# Side-chain replacements in a nanobody modelled against an actinomycete monooxygenase

The target is an antibiotic biosynthesis monooxygenase from Actinomycetes, and the binder is a 114-residue nanobody (VHH).

Target sequence: MSIVTVLDITFIADKAEEALGLFDDILVATRAFEGCEGVDVLVQQDDKTRVLVIERWASIEADTAYRAWRASEGPSPLAAYIAAAPTVRFFDPR

Starting nanobody: QVQLVETGGGLVQPGGSLRLSCTASGFSLSGQYVTWYRQAPGKQRELVAVINVAGGVTNYTDSVRGRFTISRDNTKNMVYLQMNSLKPEDTAVYYCNVFLLNSWGQGTQVTVSS

The two are predicted to dock like this:
Amino acid sequence: MSIVTVLDITFIADKAEEALGLFDDILVATRAFEGCEGVDVLVQQDDKTRVLVIERWASIEADTAYRAWRASEGPSPLAAYIAAAPTVRFFDPR
Amino acid sequence: QVQLVETGGGLVQPGGSLRLSCTASGFSLSGQYVTWYRQAPGKQRELVAVINVAGGVTNYTDSVRGRFTISRDNTKNMVYLQMNSLKPEDTAVYYCNVFLLNSWGQGTQVTVSS
Repeated sequence: MSIVTVLDITFIADKAEEALGLFDDILVATRAFEGCEGVDVLVQQDDKTRVLVIERWASIEADTAYRAWRASEGPSPLAAYIAAAPTVRFFDPR
Repeated sequence: QVQLVETGGGLVQPGGSLRLSCTASGFSLSGQYVTWYRQAPGKQRELVAVINVAGGVTNYTDSVRGRFTISRDNTKNMVYLQMNSLKPEDTAVYYCNVFLLNSWGQGTQVTVSS
């Protein structure tokens, strides 16, 4: 069953533009990963350090396989640009 | 500071079992992807298992699939790694970590020795 994963990320204040550029590169492989149905990146209008990442996955298993694959690559280069671990929520599409 | 605490390691004979525990200081593991890693002396840290936020869906590296089980208990703010059918190759320091967290705890030593 399809799911939507929403990541709420806060970037370090003077690093956000650089972080978004790196994130664009990272998302190439994300969008190509088996079961990814698309990714939208939303930057908050009045705070450019706050970003929502809307990921559509064919199943929760596909999402988890993707996370395991990223974890097996070692530390994400994006981690140095964020203020704290992002929050993650799952949604069922309506 | 955010700190992860791993416990439950020890010395065990081949074929034995251990249950490792992971909790965090200063934040809830509920709502996080939690990963177990391990590192043997002189080797790179390797992925062991991932547990996802919603519903406890899991993934494992091939060498532990079928022998290890990652699980969570949100009422206790705990993530576990149940390790069965342990082999000498499983000897390592085991760490838990949270998605995009750039710091590590001290880990817990698992030694499988005949």

The site spans a target helix (I60 to S72), a neighbouring loop region (P75 to P86) and strand residues including L7 and T87 to F90. Numbering is sequential along each chain and follows no antibody scheme. All structures and binding effects are computed estimates that await experimental confirmation. Each round modifies the baseline, meaning the best design so far.

## Round 1

When G31L and Y33L (CDR1) are introduced with N52Y and V53L (CDR2), predicted binding weakens. No reliable pose emerges. In the retained starting design, binder Y33 hydrogen-bonds to target D63 and R67, which leucine's side chain cannot do, although the four replacements cannot be judged separately.

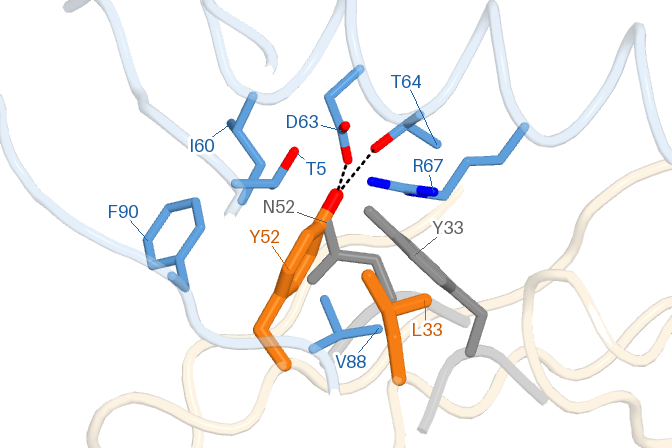
Y33L and N52Y near target D63, T64, R67 and F90, with old side chains gray, new ones orange and target residues blue. Dashes in these pictures mark polar contacts in a single prediction; the discussion ignores those that don't recur across predictions.

## Round 2

The G31M variant, modelled with the target, is seemingly a stronger binder and becomes the baseline. Glycine only grazes target V88, whereas methionine packs against R89 and forms a backbone-to-backbone hydrogen bond with V88. This closer fit to the strand apparently outweighs a lost hydrogen bond from binder Y37 to the target A71 backbone.

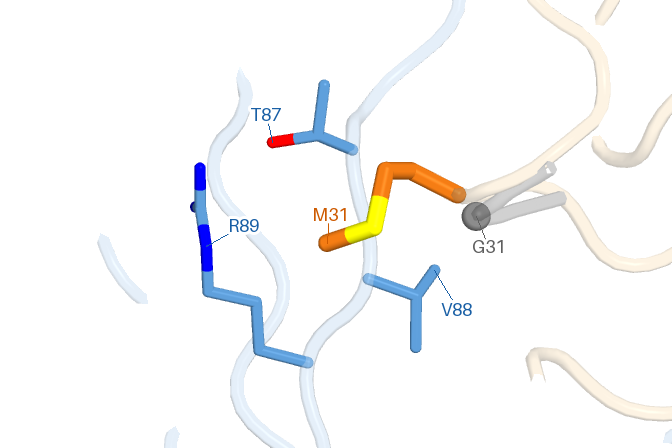
G31M beside target T87, V88 and R89.

## Round 3

As a result of F99Y and L100M in CDR3, predicted affinity rises, and both are carried forward. Tyrosine keeps phenylalanine's contact with target L7 and adds packing and a hydrogen bond to R67, a plausible source of the gain. Methionine meets the same hydrophobic target residues as leucine: L78, I82 and P86. Binder M31 also reaches target T87, and Y37 recovers its hydrogen bond.

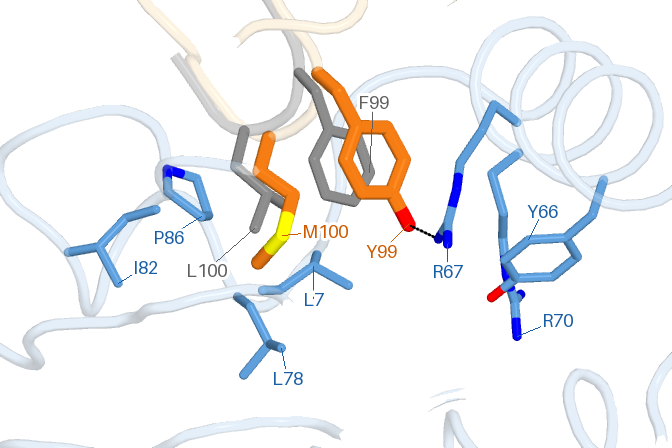
F99Y and L100M with target L7, R67, L78, I82 and P86.

## Round 4

When N102D enters CDR3, predicted binding is essentially unchanged, and the baseline stands. The residue shifts from target A79 to P75, and its new negative charge finds no salt-bridge partner.

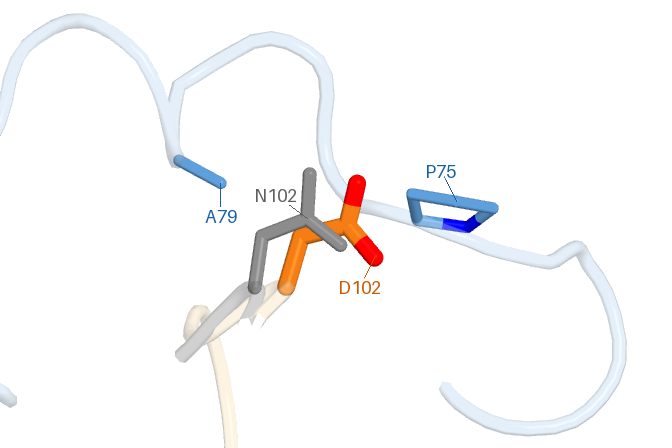
N102D with target P75 and A79.

## Round 5

The variant combining M31G, G55L, Y99I and M100L seems no different as a modelled binder and is not adopted. G31 keeps the backbone bond to target V88, which therefore does not require methionine, but loses packing on T87 and R89. I99 gives up target L7 and R67, L100 gives up L78, and binder N52 loses its hydrogen bonds. New CDR2 packing by L55 on target I60 and F90 may compensate.

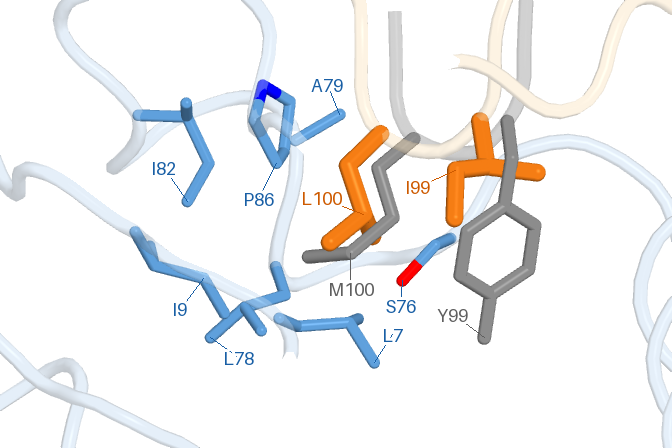
Y99I and M100L near target L7, L78, I82 and P86.

## Round 6

With Y33A, N59Q, L101M and N102D, much predicted affinity is lost. Alanine forfeits tyrosine's hydrogen bonds and its packing on target D63, R67, V88 and F90, the likeliest cause. Q59 leaves target A68 and only brushes T64, while D102 again meets P75. Added packing by M101 on target A85 and P86 does not rescue the variant.

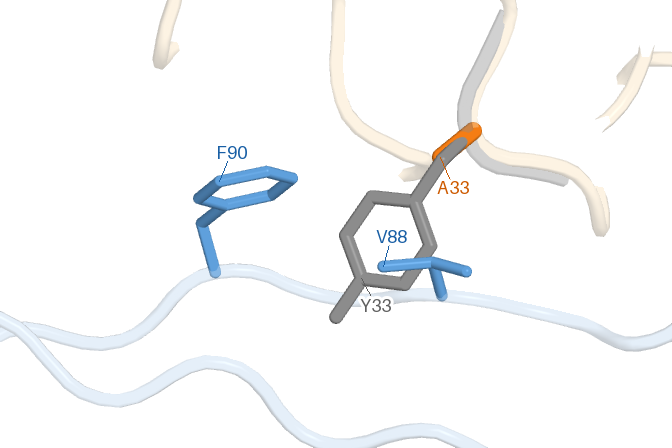
Y33A near target V88 and F90, with the old binder laid onto the new pose.

## Round 7

When M31D and V57L are introduced, predicted binding is greatly weakened. Aspartate keeps target T87 and the V88 backbone bond but loses R89, forming no salt bridge with that arginine. In CDR2, leucine retains target I60 and E61 but loses T64. These modest contact changes do not fully explain so large a decline.

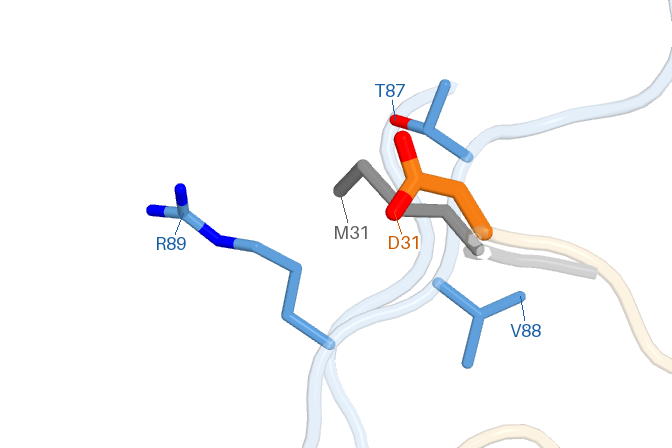
M31D beside target T87, V88 and R89.

## Round 8

The variant carrying Y33D, V50I, N52D and N102P appears a much weaker binder in the model. Its placement is uncertain, so new contacts cannot be assigned. Baseline Y33 and N52 both hydrogen-bond to target D63, and aspartates there might instead repel it.

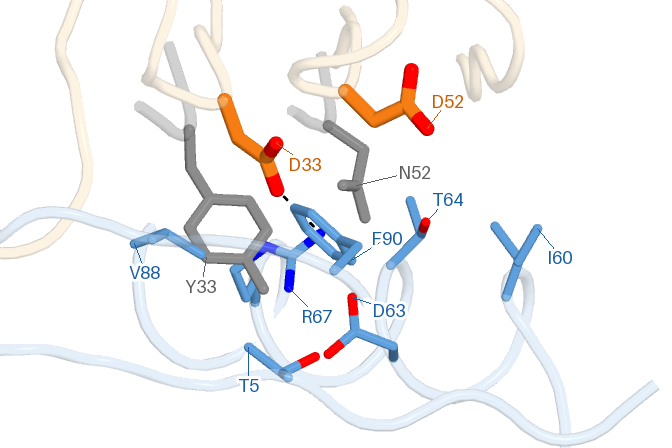
Y33D and N52D near target D63, T64 and R67.

## Round 9

As a result of N59I in CDR2, predicted affinity is neither gained nor lost, leaving the baseline in place. Isoleucine extends the contact from target A68 to T64 and A65, and binder L47 and V53 gain packing. Binder N52, however, loses target I60 and its hydrogen bond to D63, perhaps cancelling the benefit.

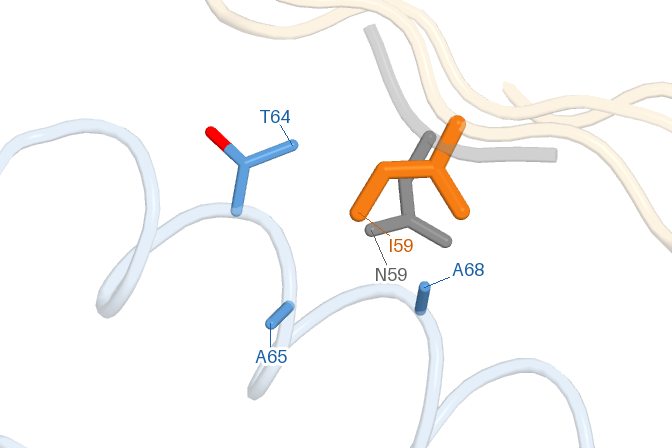
N59I against target T64, A65 and A68.

## Round 10

When V50T is introduced into CDR2, predicted binding weakens. Both side chains are similar in size and touch target A68, but threonine brings a hydroxyl to a nonpolar contact, which may be costly. Binder N52 also loses its bond to target D63. Added packing on target A71 and F90 by other residues is not enough.

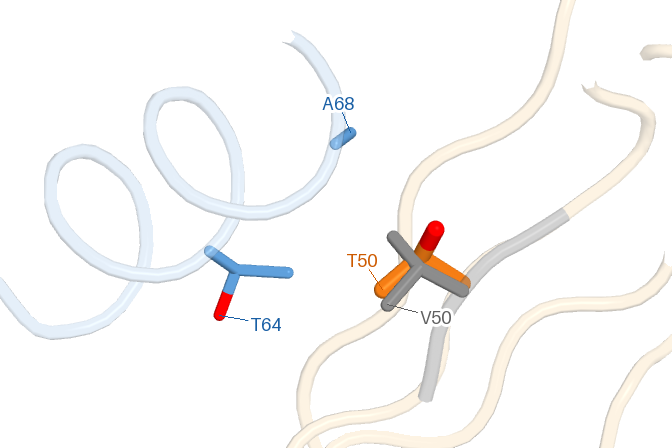
V50T with target T64 and A68.

## Round 11

The Y33E and V50G variant is seemingly a far weaker binder, with no dependable modelled pose. Glutamate puts a negative charge where an aromatic ring lay against target D63, and glycine removes the side chain covering A68. Either could contribute.

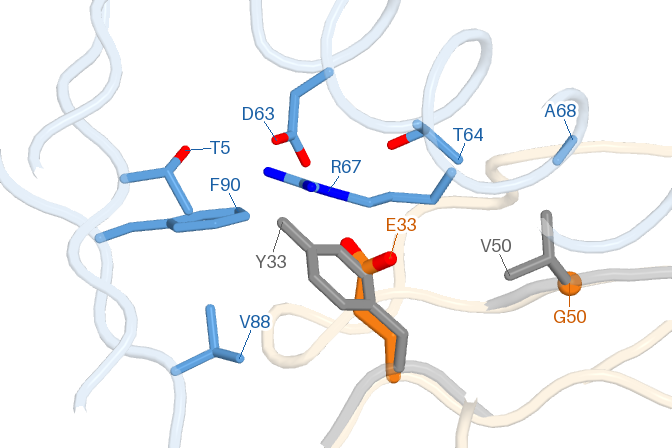
Y33E and V50G near target D63, R67 and A68, with the variant laid onto the earlier design's pose.

## Round 12

Following M31F, Y33S, N52G and N59M, predicted affinity falls sharply. The complex cannot be modelled with confidence. Serine and glycine remove most of the bulk with which binder positions 33 and 52 bridge the target's helix and F90, a possible explanation.

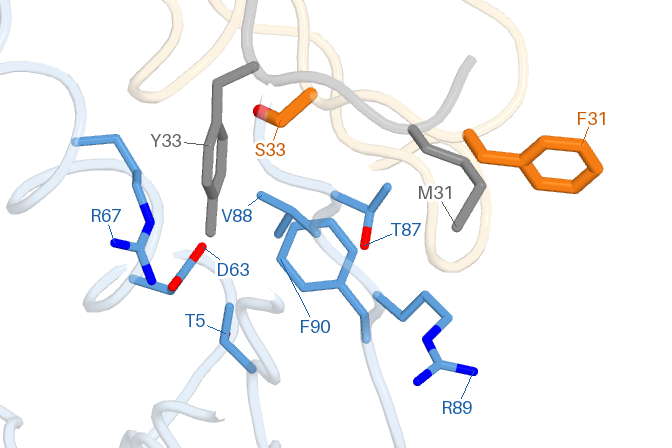
M31F and Y33S near target D63, R67 and T87 to F90.

## Round 13

When T35F, N52S, N59I and N102D are introduced, predicted binding improves greatly, giving a new baseline. In CDR1, threonine scarcely reaches target A71, whereas phenylalanine packs on both A71 and R67. Serine gives up asparagine's hydrogen bonds to target D63 and T64 and makes only light contact. I59 and D102 repeat their earlier contacts, and binder L47 and V53 gain packing.

Because N59I and N102D were each neutral alone, the gain probably involves the added ring, the smaller residue at 52, or cooperation among the replacements.

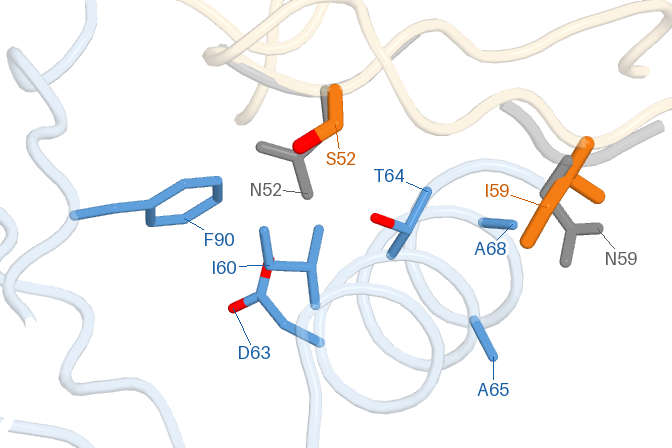
N52S and N59I with target I60, D63, T64, A65, A68 and F90.

## Round 14

The A54F and V98F variant is seemingly a weaker binder in the model. In CDR2, alanine packs on target F90, but the larger phenylalanine finds no stable contact, suggesting a poor fit. Closer packing on target A85 by F98 in CDR3 does not make up the difference.

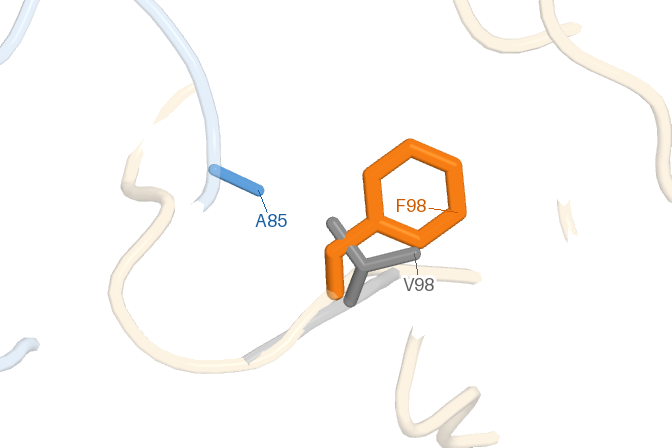
V98F beside target A85.

## Round 15

As a result of Q32F, Y33V, V57I and M100L, predicted affinity drops steeply. No credible pose is obtained. The side chains removed include binder Q32, which hydrogen-bonds to the target P86 backbone, and Y33. Their nonpolar substitutes cannot make equivalent bonds, which may account for the loss.

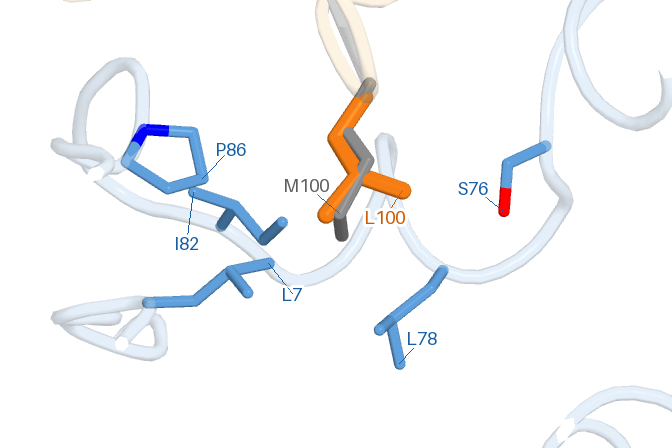
M100L near target L78, I82 and P86.

## Round 16

When Y33M, F35Y, V53H and V98I are introduced, predicted binding is much weaker. M33 packs on target T64, R67 and F90 but lacks tyrosine's hydrogen bonds. Y35 loses target R67, H53 trades V88 for I60, and I98 has no lasting contact. Binder M31 also detaches from the target strand, so the disruption seems to spread beyond the replaced positions.

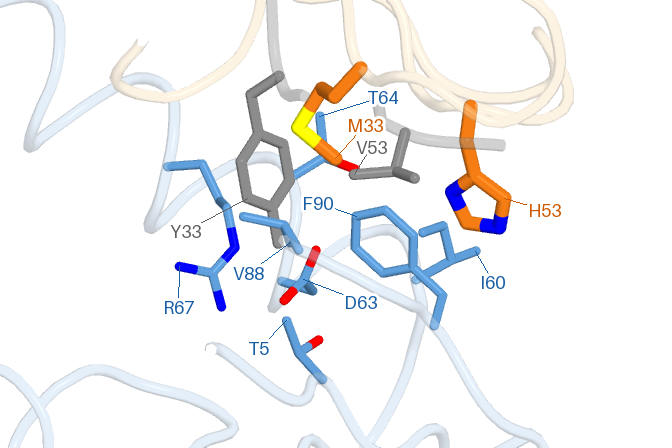
Y33M and V53H near target I60, D63, R67, V88 and F90.

## Round 17

The variant with V50I, S52T, I59M and Y99F is seemingly a much poorer modelled binder. F99 keeps its packing but loses the hydrogen bond to target R67. Both I50 and M59 leave target A68, while T52 presses more closely on T64 and F90. Binder F35, L47 and A54 also lose contacts, and no single cause can be isolated.

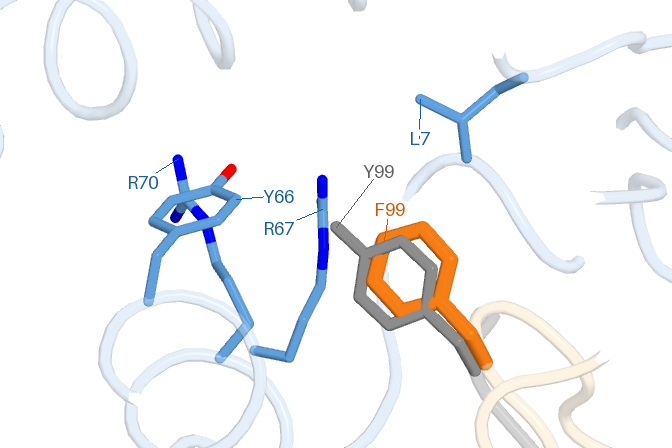
Y99F with target L7, Y66, R67 and R70.

## Round 18

As a result of S52K, predicted affinity is greatly reduced. Lysine forms a salt bridge with target D63 and packs on F90, but neighbouring binder V53 loses both V88 and F90. The long, charged side chain probably displaces nonpolar packing worth more than the ion pair.

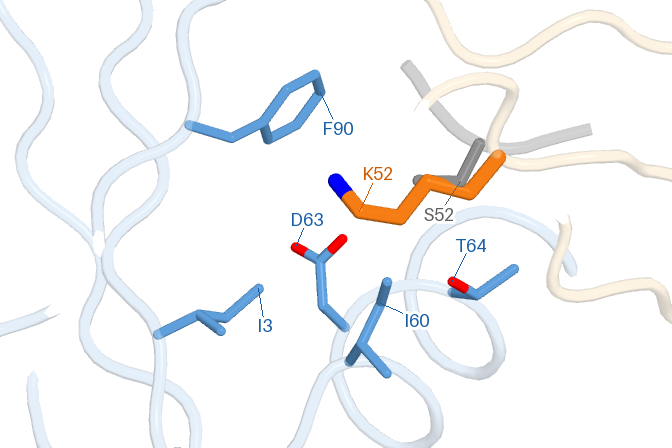
S52K with target I60, D63, T64 and F90.

## The best design and what the target favors

The round 13 design is the best overall, with a confidently modelled interface and much stronger predicted binding than the start. It carries G31M, T35F, N52S, N59I, F99Y, L100M and N102D.

Final nanobody: QVQLVETGGGLVQPGGSLRLSCTASGFSLSMQYVFWYRQAPGKQRELVAVISVAGGVTIYTDSVRGRFTISRDNTKNMVYLQMNSLKPEDTAVYYCNVYMLDSWGQGTQVTVSS

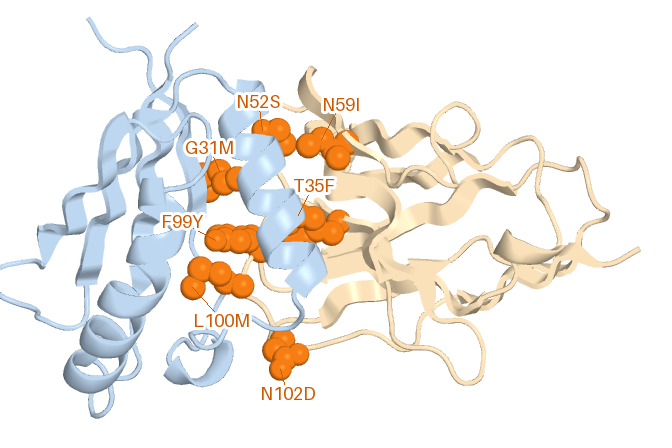
The final complex, with the target pale blue, the binder pale orange and side chains that differ from the start as orange spheres.

The predictions favor aromatic binder residues around target R67: Y33 and Y99, which both pack and hydrogen-bond, and F35, which also covers A71. Every variant lacking Y33 fares worse, although each contains other replacements.

Along target P86 to F90, the favored arrangement has methionine at binder position 31, hydrogen bonding from Q32, and compact V53 and A54 against F90. Nonpolar V50, V57 and I59 line the target helix, while M100 covers L78, I82 and P86. Serine suits position 52 in this setting, and position 102 accepts asparagine or aspartate.

The predictions argue most directly against lysine at 52 and threonine at 50. Combined replacements also caution against acidic residues at 31 or 33 and a bulky ring at 54. A new contact, even a salt bridge, is not expected to help if it costs the packing around it.